A binder for the Roadblock/LAMTOR2 domain-containing protein from Myxococcia has two kinds of chemistry to satisfy at this site. The target offers a greasy helical surface, and right beside it a strand with exposed backbone and long, positively charged side chains. Here a nanobody was varied against that surface, with each mutation made on the parent sequence, the best design up to that point. All structures and binding effects are model predictions, and experiments might show something different.

Target sequence: MNSTARSPIRVTPLPRPGRRVAERRKQRSKGTGDAIELALSAAAQGSDLDVVLIADDYGMLVASSSTDLDLEMLAAITPIVSRGRAKATIKRNGEHRDLSVKSIKVLGETLHVAALGGQPSTRALGVMRSVTAARRILG

Starting nanobody: QWQLVESGGGLVQAGGSLRLSCTASGFGFSILFMGWYRQTAGNEREWVAFILPNGDETYADSVKGRFTISRDNAKNTVYLQMNSLKPEDTAVYYCAASDPRRRENSWGQGTPVTVSS

A model of the two together, with the target as the first chain:
């Protein structure tokens, strides 16, 4: 029997580069933007993480903890990691770092909270603290 | 838009290795986000790995330490070296490309991989 029906190809969103990080941040009020980035920096420091960031469902950076890291590419993959198993390994310059992601909905918008580095349990705590802050500050 | 052609799939015993290749036609290969997804029947396509224009390699947790993604810009080709294969790696593997300037995604036709126990 020849079947022409195949399971539909379900497509996980690919990164959507091309939006500037500064333009995304300007969509938030200055006071809200400062508050969320302070909270993310506190969560990153408190959990010994390389960075915590928030990206939208298009992979554009919304906010981050203070860092010298290039975040554009990390933000771009965050929705992809979220739809998988919410965990990934990033290899940059020969160094490996683990990424954990949790997706939340704030005012009808899907946001992805991602934390890079640290140990699994403290990274999970850092993610949850950052989620709590995001719901409070951006909601 | 990009045309992507995969190769290298097949049947392999658990613990074995395969190397997938994906050749892209078009301009600007070096700025593409390139990667691999896989899909089993009845399920969503699952992300496996991406190699980013800045050289970052990113891996799903399920394949870390076993799979390696790389690119050769001179050949417009991305590779996925799959080692220590497990039966749960059985899937159709799709090459994917995202062009940052056009907000467009391109997919290959897929190459089947079967890992027997």
């Amino acid at each position: 029997m020849n079947s022409t029906a195949r399971s539909p190809i379900r497509v996980t969103p690919l990164p959507r580069p091309g939006r500037r990080v500064a333009e995304r941040r300007k969509q938030r009020s200055k006071g809200t933007g400062d508050a969320i980035e302070l909270a993310l920096s506190a969560a990153a420091q408190g959990s010994d993480l390389d960075v915590v960031l928030i990206a939208d469902d298009y992979g554009m950076l919304v906010a981050s903890s203070s860092t010298d890291l290039d975040l554009e590419m990390l933000a771009a993959i965050t929705p992809i990691v979220s739809r998988g198993r919410a965990k990934a390994t990033i290899k940059r310059n020969g160094e490996h770092r683990d990424l954990s992601v949790k997706s939340i909905k704030v005012l009808g918008e899907t946001l992805h909270v991602a934390a890079l580095g640290g140990q699994p349990s403290t990274r999970a705590l850092g993610v949850m603290r950052s989620v709590t802050a995001a719901r409070r500050i951006l909601g | 838009q990009w045309q992507l052609v995969e190769s290298g799939g097949g049947l392999v015993q658990a613990g074995g290795s395969l190397r997938l290749s994906c050749t892209a036609s078009g301009f600007g290969f070096s700025i593409l986000f390139m990667g691999w997804y896989r899909q089993t029947a009845g399920n969503e396509r699952e992300w496996v790995a991406f190699i980013l224009p800045n050289g970052d390699e990113t891996y799903a947790d399920s394949v870390k330490g076993r799979f390696t993604i790389s690119r050769d810009n001179a050949k417009n080709t991305v590779y996925l070296q799959m080692n220590s294969l497990k039966p749960e790696d059985t899937a159709v593997y799709y090459c994917a490309a995202s062009d940052p300037r056009r907000r467009e995604n391109s997919w290959g036709q897929g190459t089947p991989v079967t890992v027997s126990s």

The first candidate, D56->E, lengthened a CDR2 aspartate that formed a salt bridge with target R92. The binder was predicted to hold on far more loosely than the parent sequence, and it could not be placed reliably on the target. Since glutamate keeps the charge, reach probably mattered.

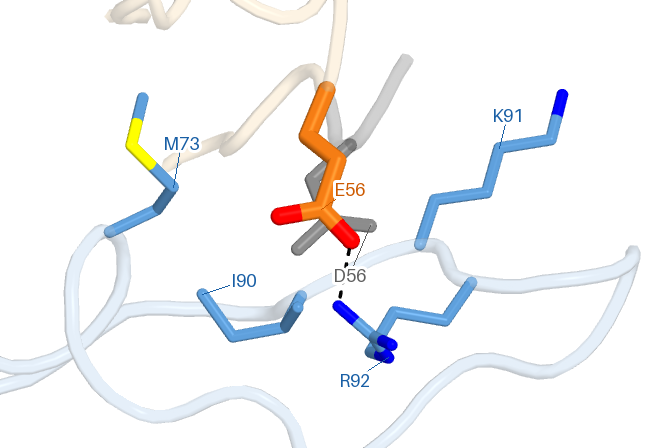
D56->E near target M73, I90, K91 and R92, with the old side chain gray, the new one orange and target residues blue. These views use one predicted model apiece and draw its polar contacts as dashes; a bond that most other predictions lack is treated as absent in the text.

Y59->T changed a CDR2 residue whose backbone hydrogen-bonded to that of target T89. Per the model, binding moved sharply downward. No trustworthy complex emerged, and a backbone contact alone does not explain why the side chain mattered.

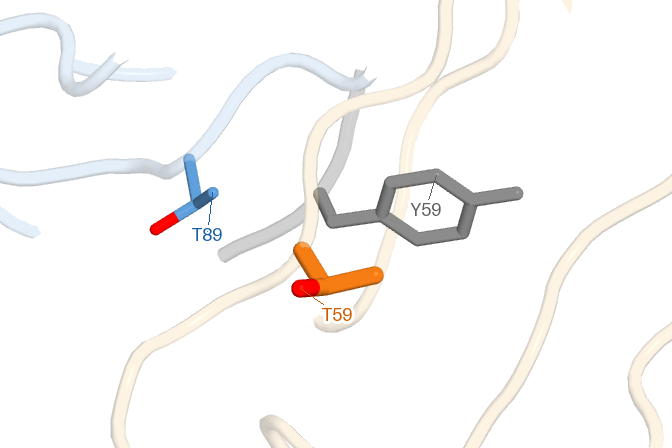
Y59->T beside target T89.

G55->Q gave a side chain to a CDR2 glycine that only grazed target K91. Introducing it left predicted affinity about unchanged, and it was not kept. The glutamine hardly engaged K91 either, suggesting a position on the fringe of the interface.

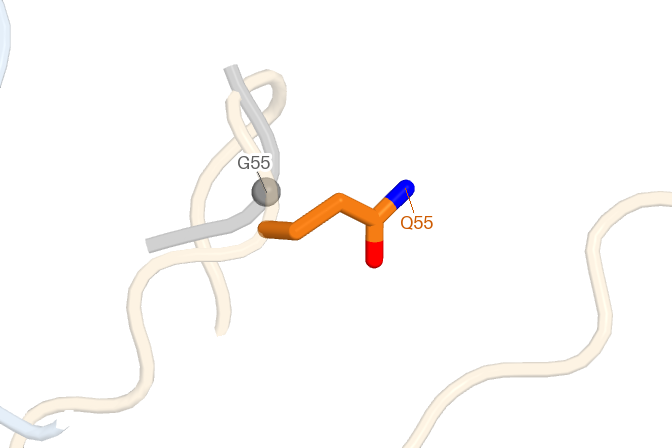
G55->Q, with no target residue close enough to draw.

D56->N removed the charge that paired with target R92. The modelled grip was far looser than that of the parent sequence, with no dependable binding geometry. Asparagine is close to aspartate in size, so together with the glutamate result this suggests that both charge and length counted.

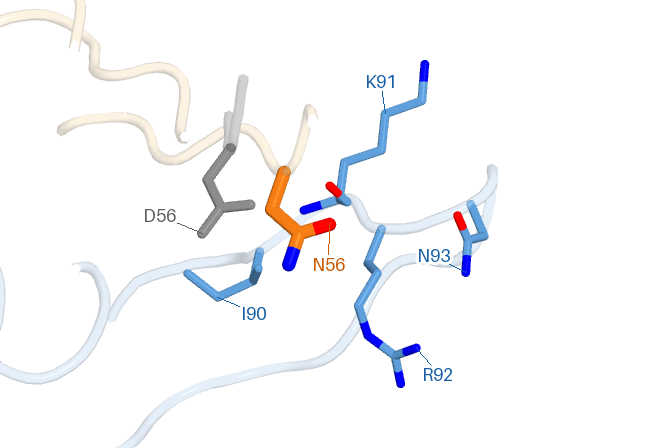
D56->N near target I90, K91, R92 and N93.

In CDR3, S98->Y replaced a small serine resting against target L14. Computed binding moved strongly upward, and this candidate became the parent sequence. The nanobody shifted, with the tyrosine against target I80, while binder F50 reached target I77 and binder N54 reached target M73. The ring probably helped cover the hydrophobic helix and seat the neighboring CDR2.

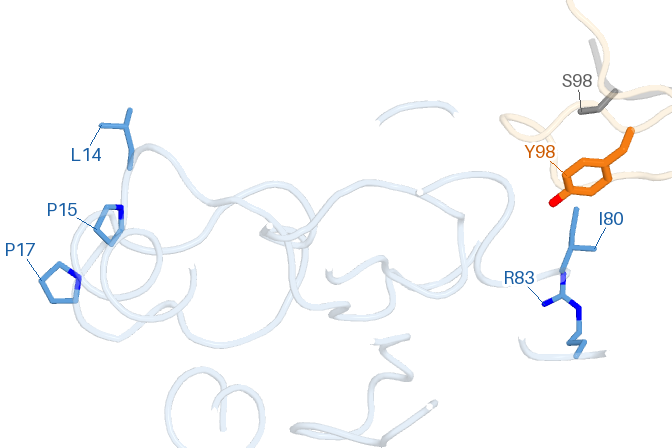
S98->Y among target L14, P15, P17, I80 and R83.

F33->T altered a CDR1 phenylalanine that now lay across target M73, A76 and I77. The mutation greatly decreased predicted affinity. The model found no convincing placement, plausibly because a small, polar side chain could not cover that greasy patch.

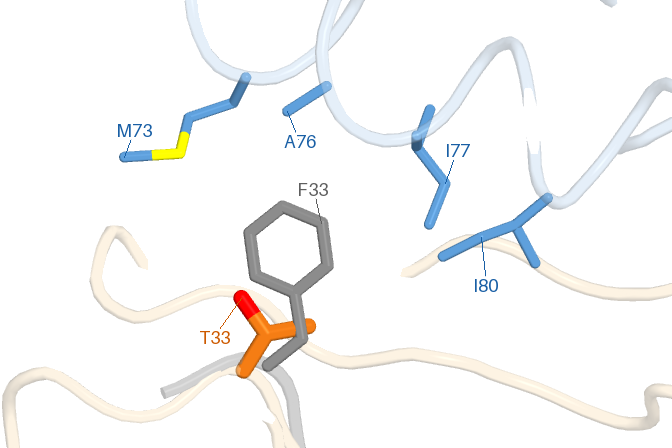
F33->T laid onto the parent's pose, near target M73, A76, I77 and I80.

F33->V put a small hydrocarbon in place of the same helix-covering ring. The binder was expected to hold on far more loosely, and its position was again uncertain. Being nonpolar was apparently not enough without the size or shape of phenylalanine.

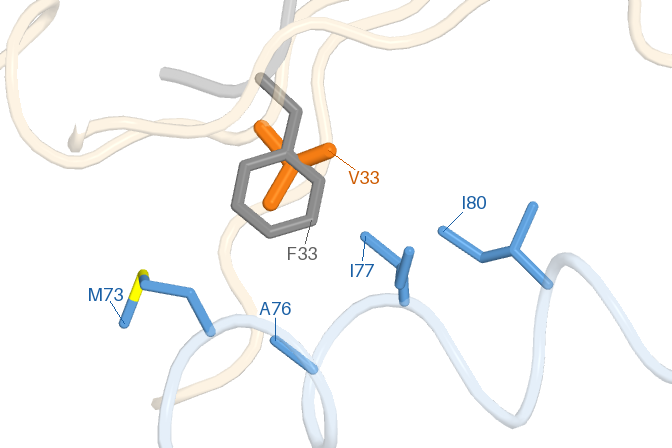
F33->V facing target M73, A76, I77 and I80.

Back in CDR2, T58->I replaced a threonine touching target I90. Modelled binding moved upward, and the mutation joined S98->Y in the parent sequence. Isoleucine contacted both I90 on the target's strand and I77 on its helix, and binder R103 gained a salt bridge with target D57. Keeping the branched shape while trading a hydroxyl for hydrocarbon likely suited the space between these isoleucines.

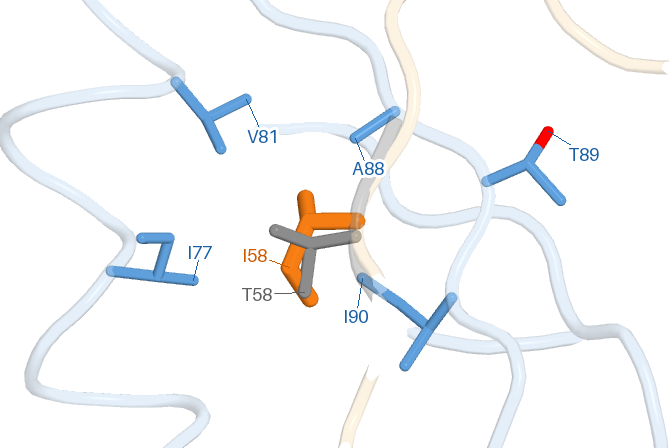
T58->I among target I77, V81, A88, T89 and I90.

Y59->S removed the ring from the residue paired with the backbone of target T89. This decreased predicted affinity. The backbone bond survived a shift in pose, and binder D61 even gained one with target K87, so the contacts do not account for the loss.

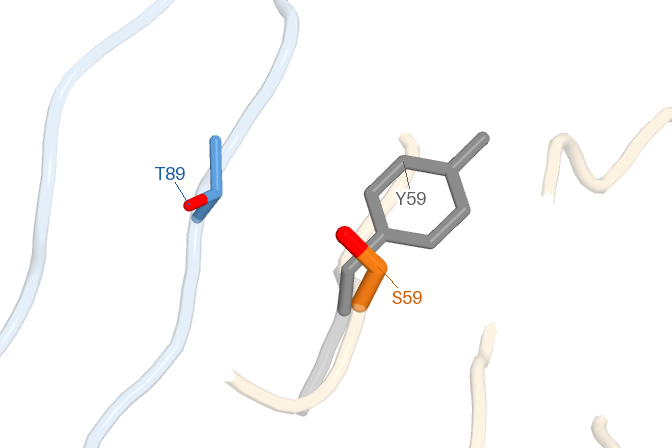
Y59->S beside target T89, with the old binder laid onto the new pose.

P100->L replaced a CDR3 proline that just brushed target Y58. In the model, the binder held on more loosely than the parent sequence. Leucine met target P17 and E72, but the nanobody moved, separating binder F50 from target I77, binder Y98 from target I80, and binder R103 from target D57. Those losses probably outweighed the local gain.

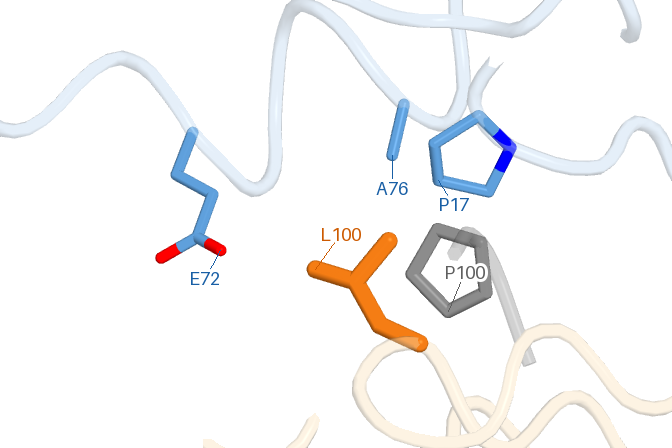
P100->L near target P17, E72 and A76, with the old binder laid onto the new pose.

Y59->E put a negative charge at the backbone pairing with target T89. Computed binding moved downward. Glutamate kept the hydrogen bond and leaned on T89, but binder K64 lost its packing there, as did binder D56 with target R92 and binder I58 with target I77. The mutation may have unsettled its neighbors.

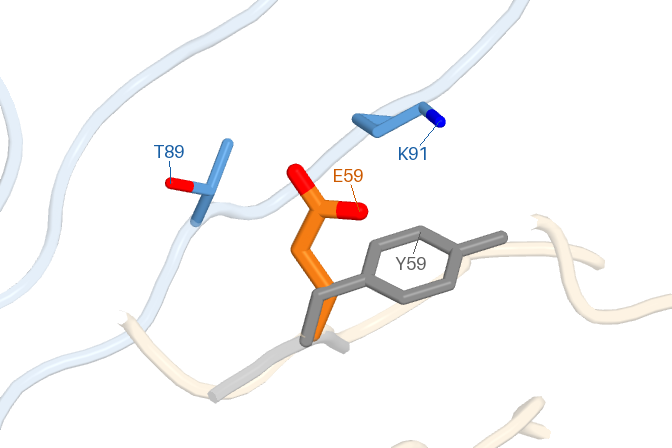
Y59->E beside target T89 and K91.

L52->G deleted a CDR2 side chain lying against target M73 and I77, and it greatly decreased predicted affinity. Glycine scarcely reached M73, and in the shifted complex binder P53 and N54 lost that methionine too, while binder F33 lost target I77. New contacts elsewhere apparently could not replace this hydrophobic cluster.

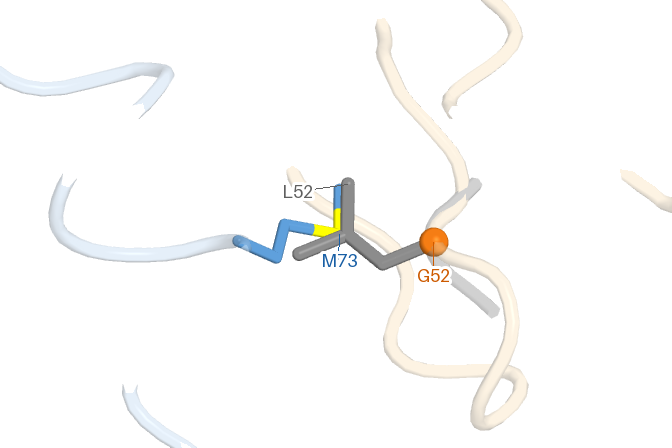
L52->G near target M73, with the old binder laid onto the new pose.

Y59->K brought a positive charge to the position opposite target T89. The predicted hold was far looser than that of the parent sequence. The backbone bond persisted, and the salt bridge from binder R103 to target D57 disappeared as one formed from binder E46 to target R85. That exchange offers no clear explanation, but the losses with every replacement suggest that tyrosine supported the local structure.

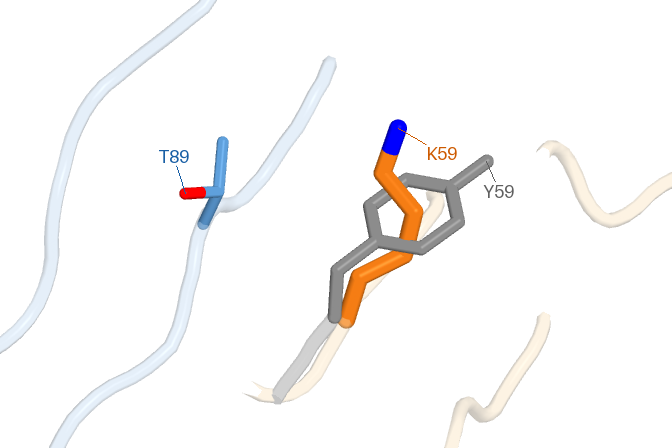
Y59->K beside target T89, with the old binder laid onto the new pose.

F33->I swapped the ring over target M73, A76 and I77 for a branched chain larger than valine. Per the model, binding fell steeply. Isoleucine retained M73 and I77 but not A76, and a shift pulled binder L52 off target I77 and binder Y98 off target I80. As with threonine and valine, a branched side chain seemed a poor substitute for a broad, flat one.

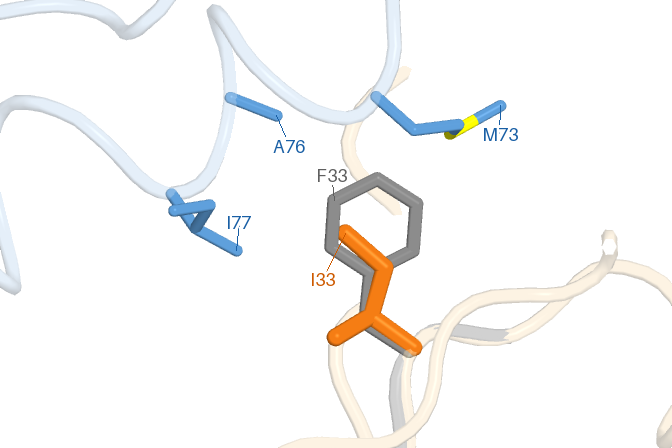
F33->I facing target M73, A76 and I77, with the old binder laid onto the new pose.

P100->R exchanged the proline at the edge of target Y58 for a long, charged residue. It increased predicted affinity and was carried into the parent sequence. Arginine lay against target A76 and hydrogen-bonded to the backbone of target G59, while binder R103 added packing with target D57 and a hydrogen bond to target Y58. Unlike leucine, arginine has a polar tip, which probably tied CDR3 to this target loop.

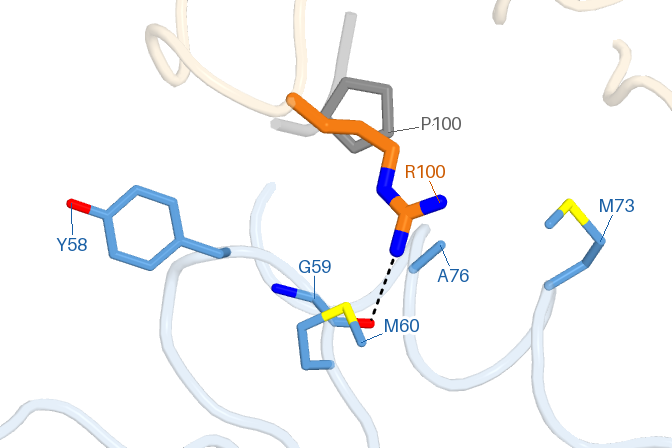
P100->R among target Y58, G59, M60, M73 and A76.

R100->W put a bulky ring in place of that link to target G59 and A76. The binder was predicted to grip more loosely than its new parent. Tryptophan touched target E72 and A76 but lacked the G59 bond, and as the pose shifted, binder R103 lost target D57. Bulk apparently could not stand in for the polar contacts.

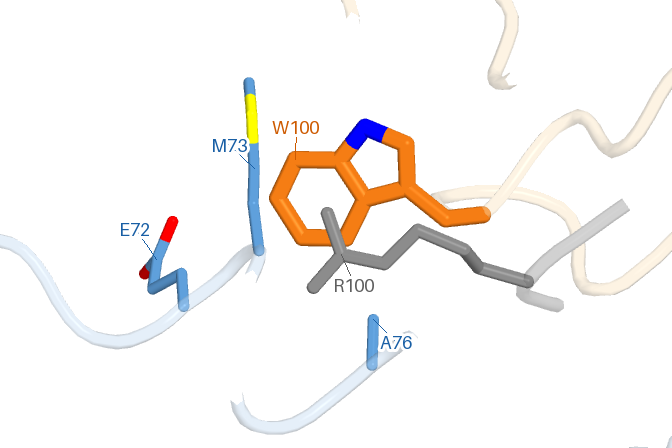
R100->W near target E72, M73 and A76, with the old binder laid onto the new pose.

I58->Y enlarged the binder residue between target I77 and I90. Modelled binding moved far downward. Tyrosine kept both partners and added target L74, but the nanobody shifted, and target I80 lost its hydrogen bond from binder W47 and its contact with binder Y98. The ring was likely too large to fit without displacing the binder.

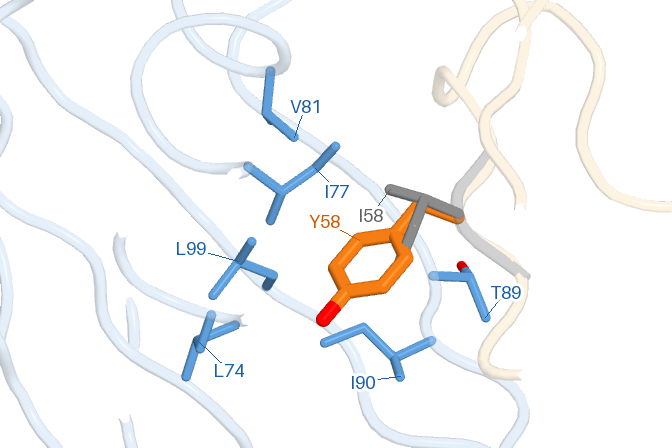
I58->Y among target L74, I77, V81 and I90, with the old binder laid onto the new pose.

E57->D shortened a CDR2 glutamate that lay along target K91 and paired with its backbone. This greatly decreased computed affinity. The backbone bond remained, but aspartate no longer packed against K91, binder W47 lost its hydrogen bond to target I80, and binder F50 left target I77. Glutamate's extra length probably helped keep the interface aligned.

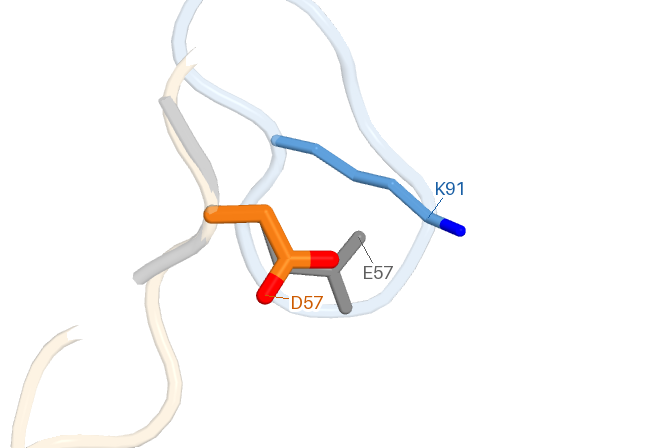
E57->D beside target K91.

The best design overall carried S98->Y + T58->I + P100->R and was predicted to bind far better than the starting nanobody.

Final sequence: QWQLVESGGGLVQAGGSLRLSCTASGFGFSILFMGWYRQTAGNEREWVAFILPNGDEIYADSVKGRFTISRDNAKNTVYLQMNSLKPEDTAVYYCAAYDRRRRENSWGQGTPVTVSS

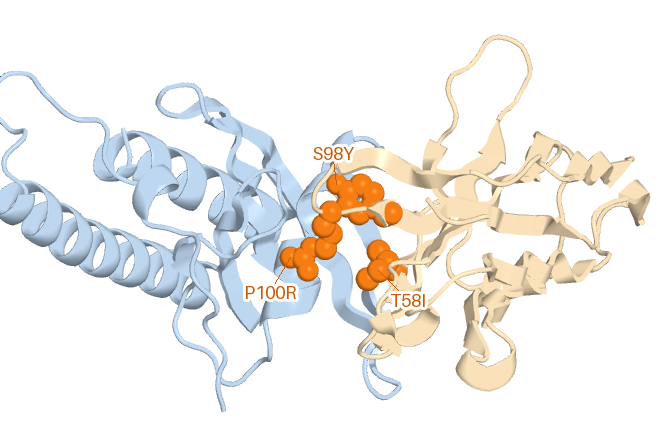
The final complex, with the target pale blue, the binder pale orange and the side chains that differ from the start as orange spheres.

For this target, the predictions favor close hydrophobic coverage of the helix from M73 to V81. On the binder, that means aromatic rings at 33 and 98, leucine at 52 and a medium-sized isoleucine at 58, alongside W47 and F50, which were not varied. Along the target's strand, they favor backbone pairing through binder E57 and Y59 with those side chains intact, plus a short, negative aspartate at 56 for target R92. At binder position 100, they favor arginine, which can donate a hydrogen bond to the backbone of target G59.

The changes to avoid in the binder, by the same predictions, are shrinking 33 or 52, putting a large ring at 58, exchanging aspartate and glutamate at 56 or 57, neutralizing 56, replacing Y59, and using a greasy residue at 100. A new local contact tended not to pay when it drew the rest of the nanobody away from the helix.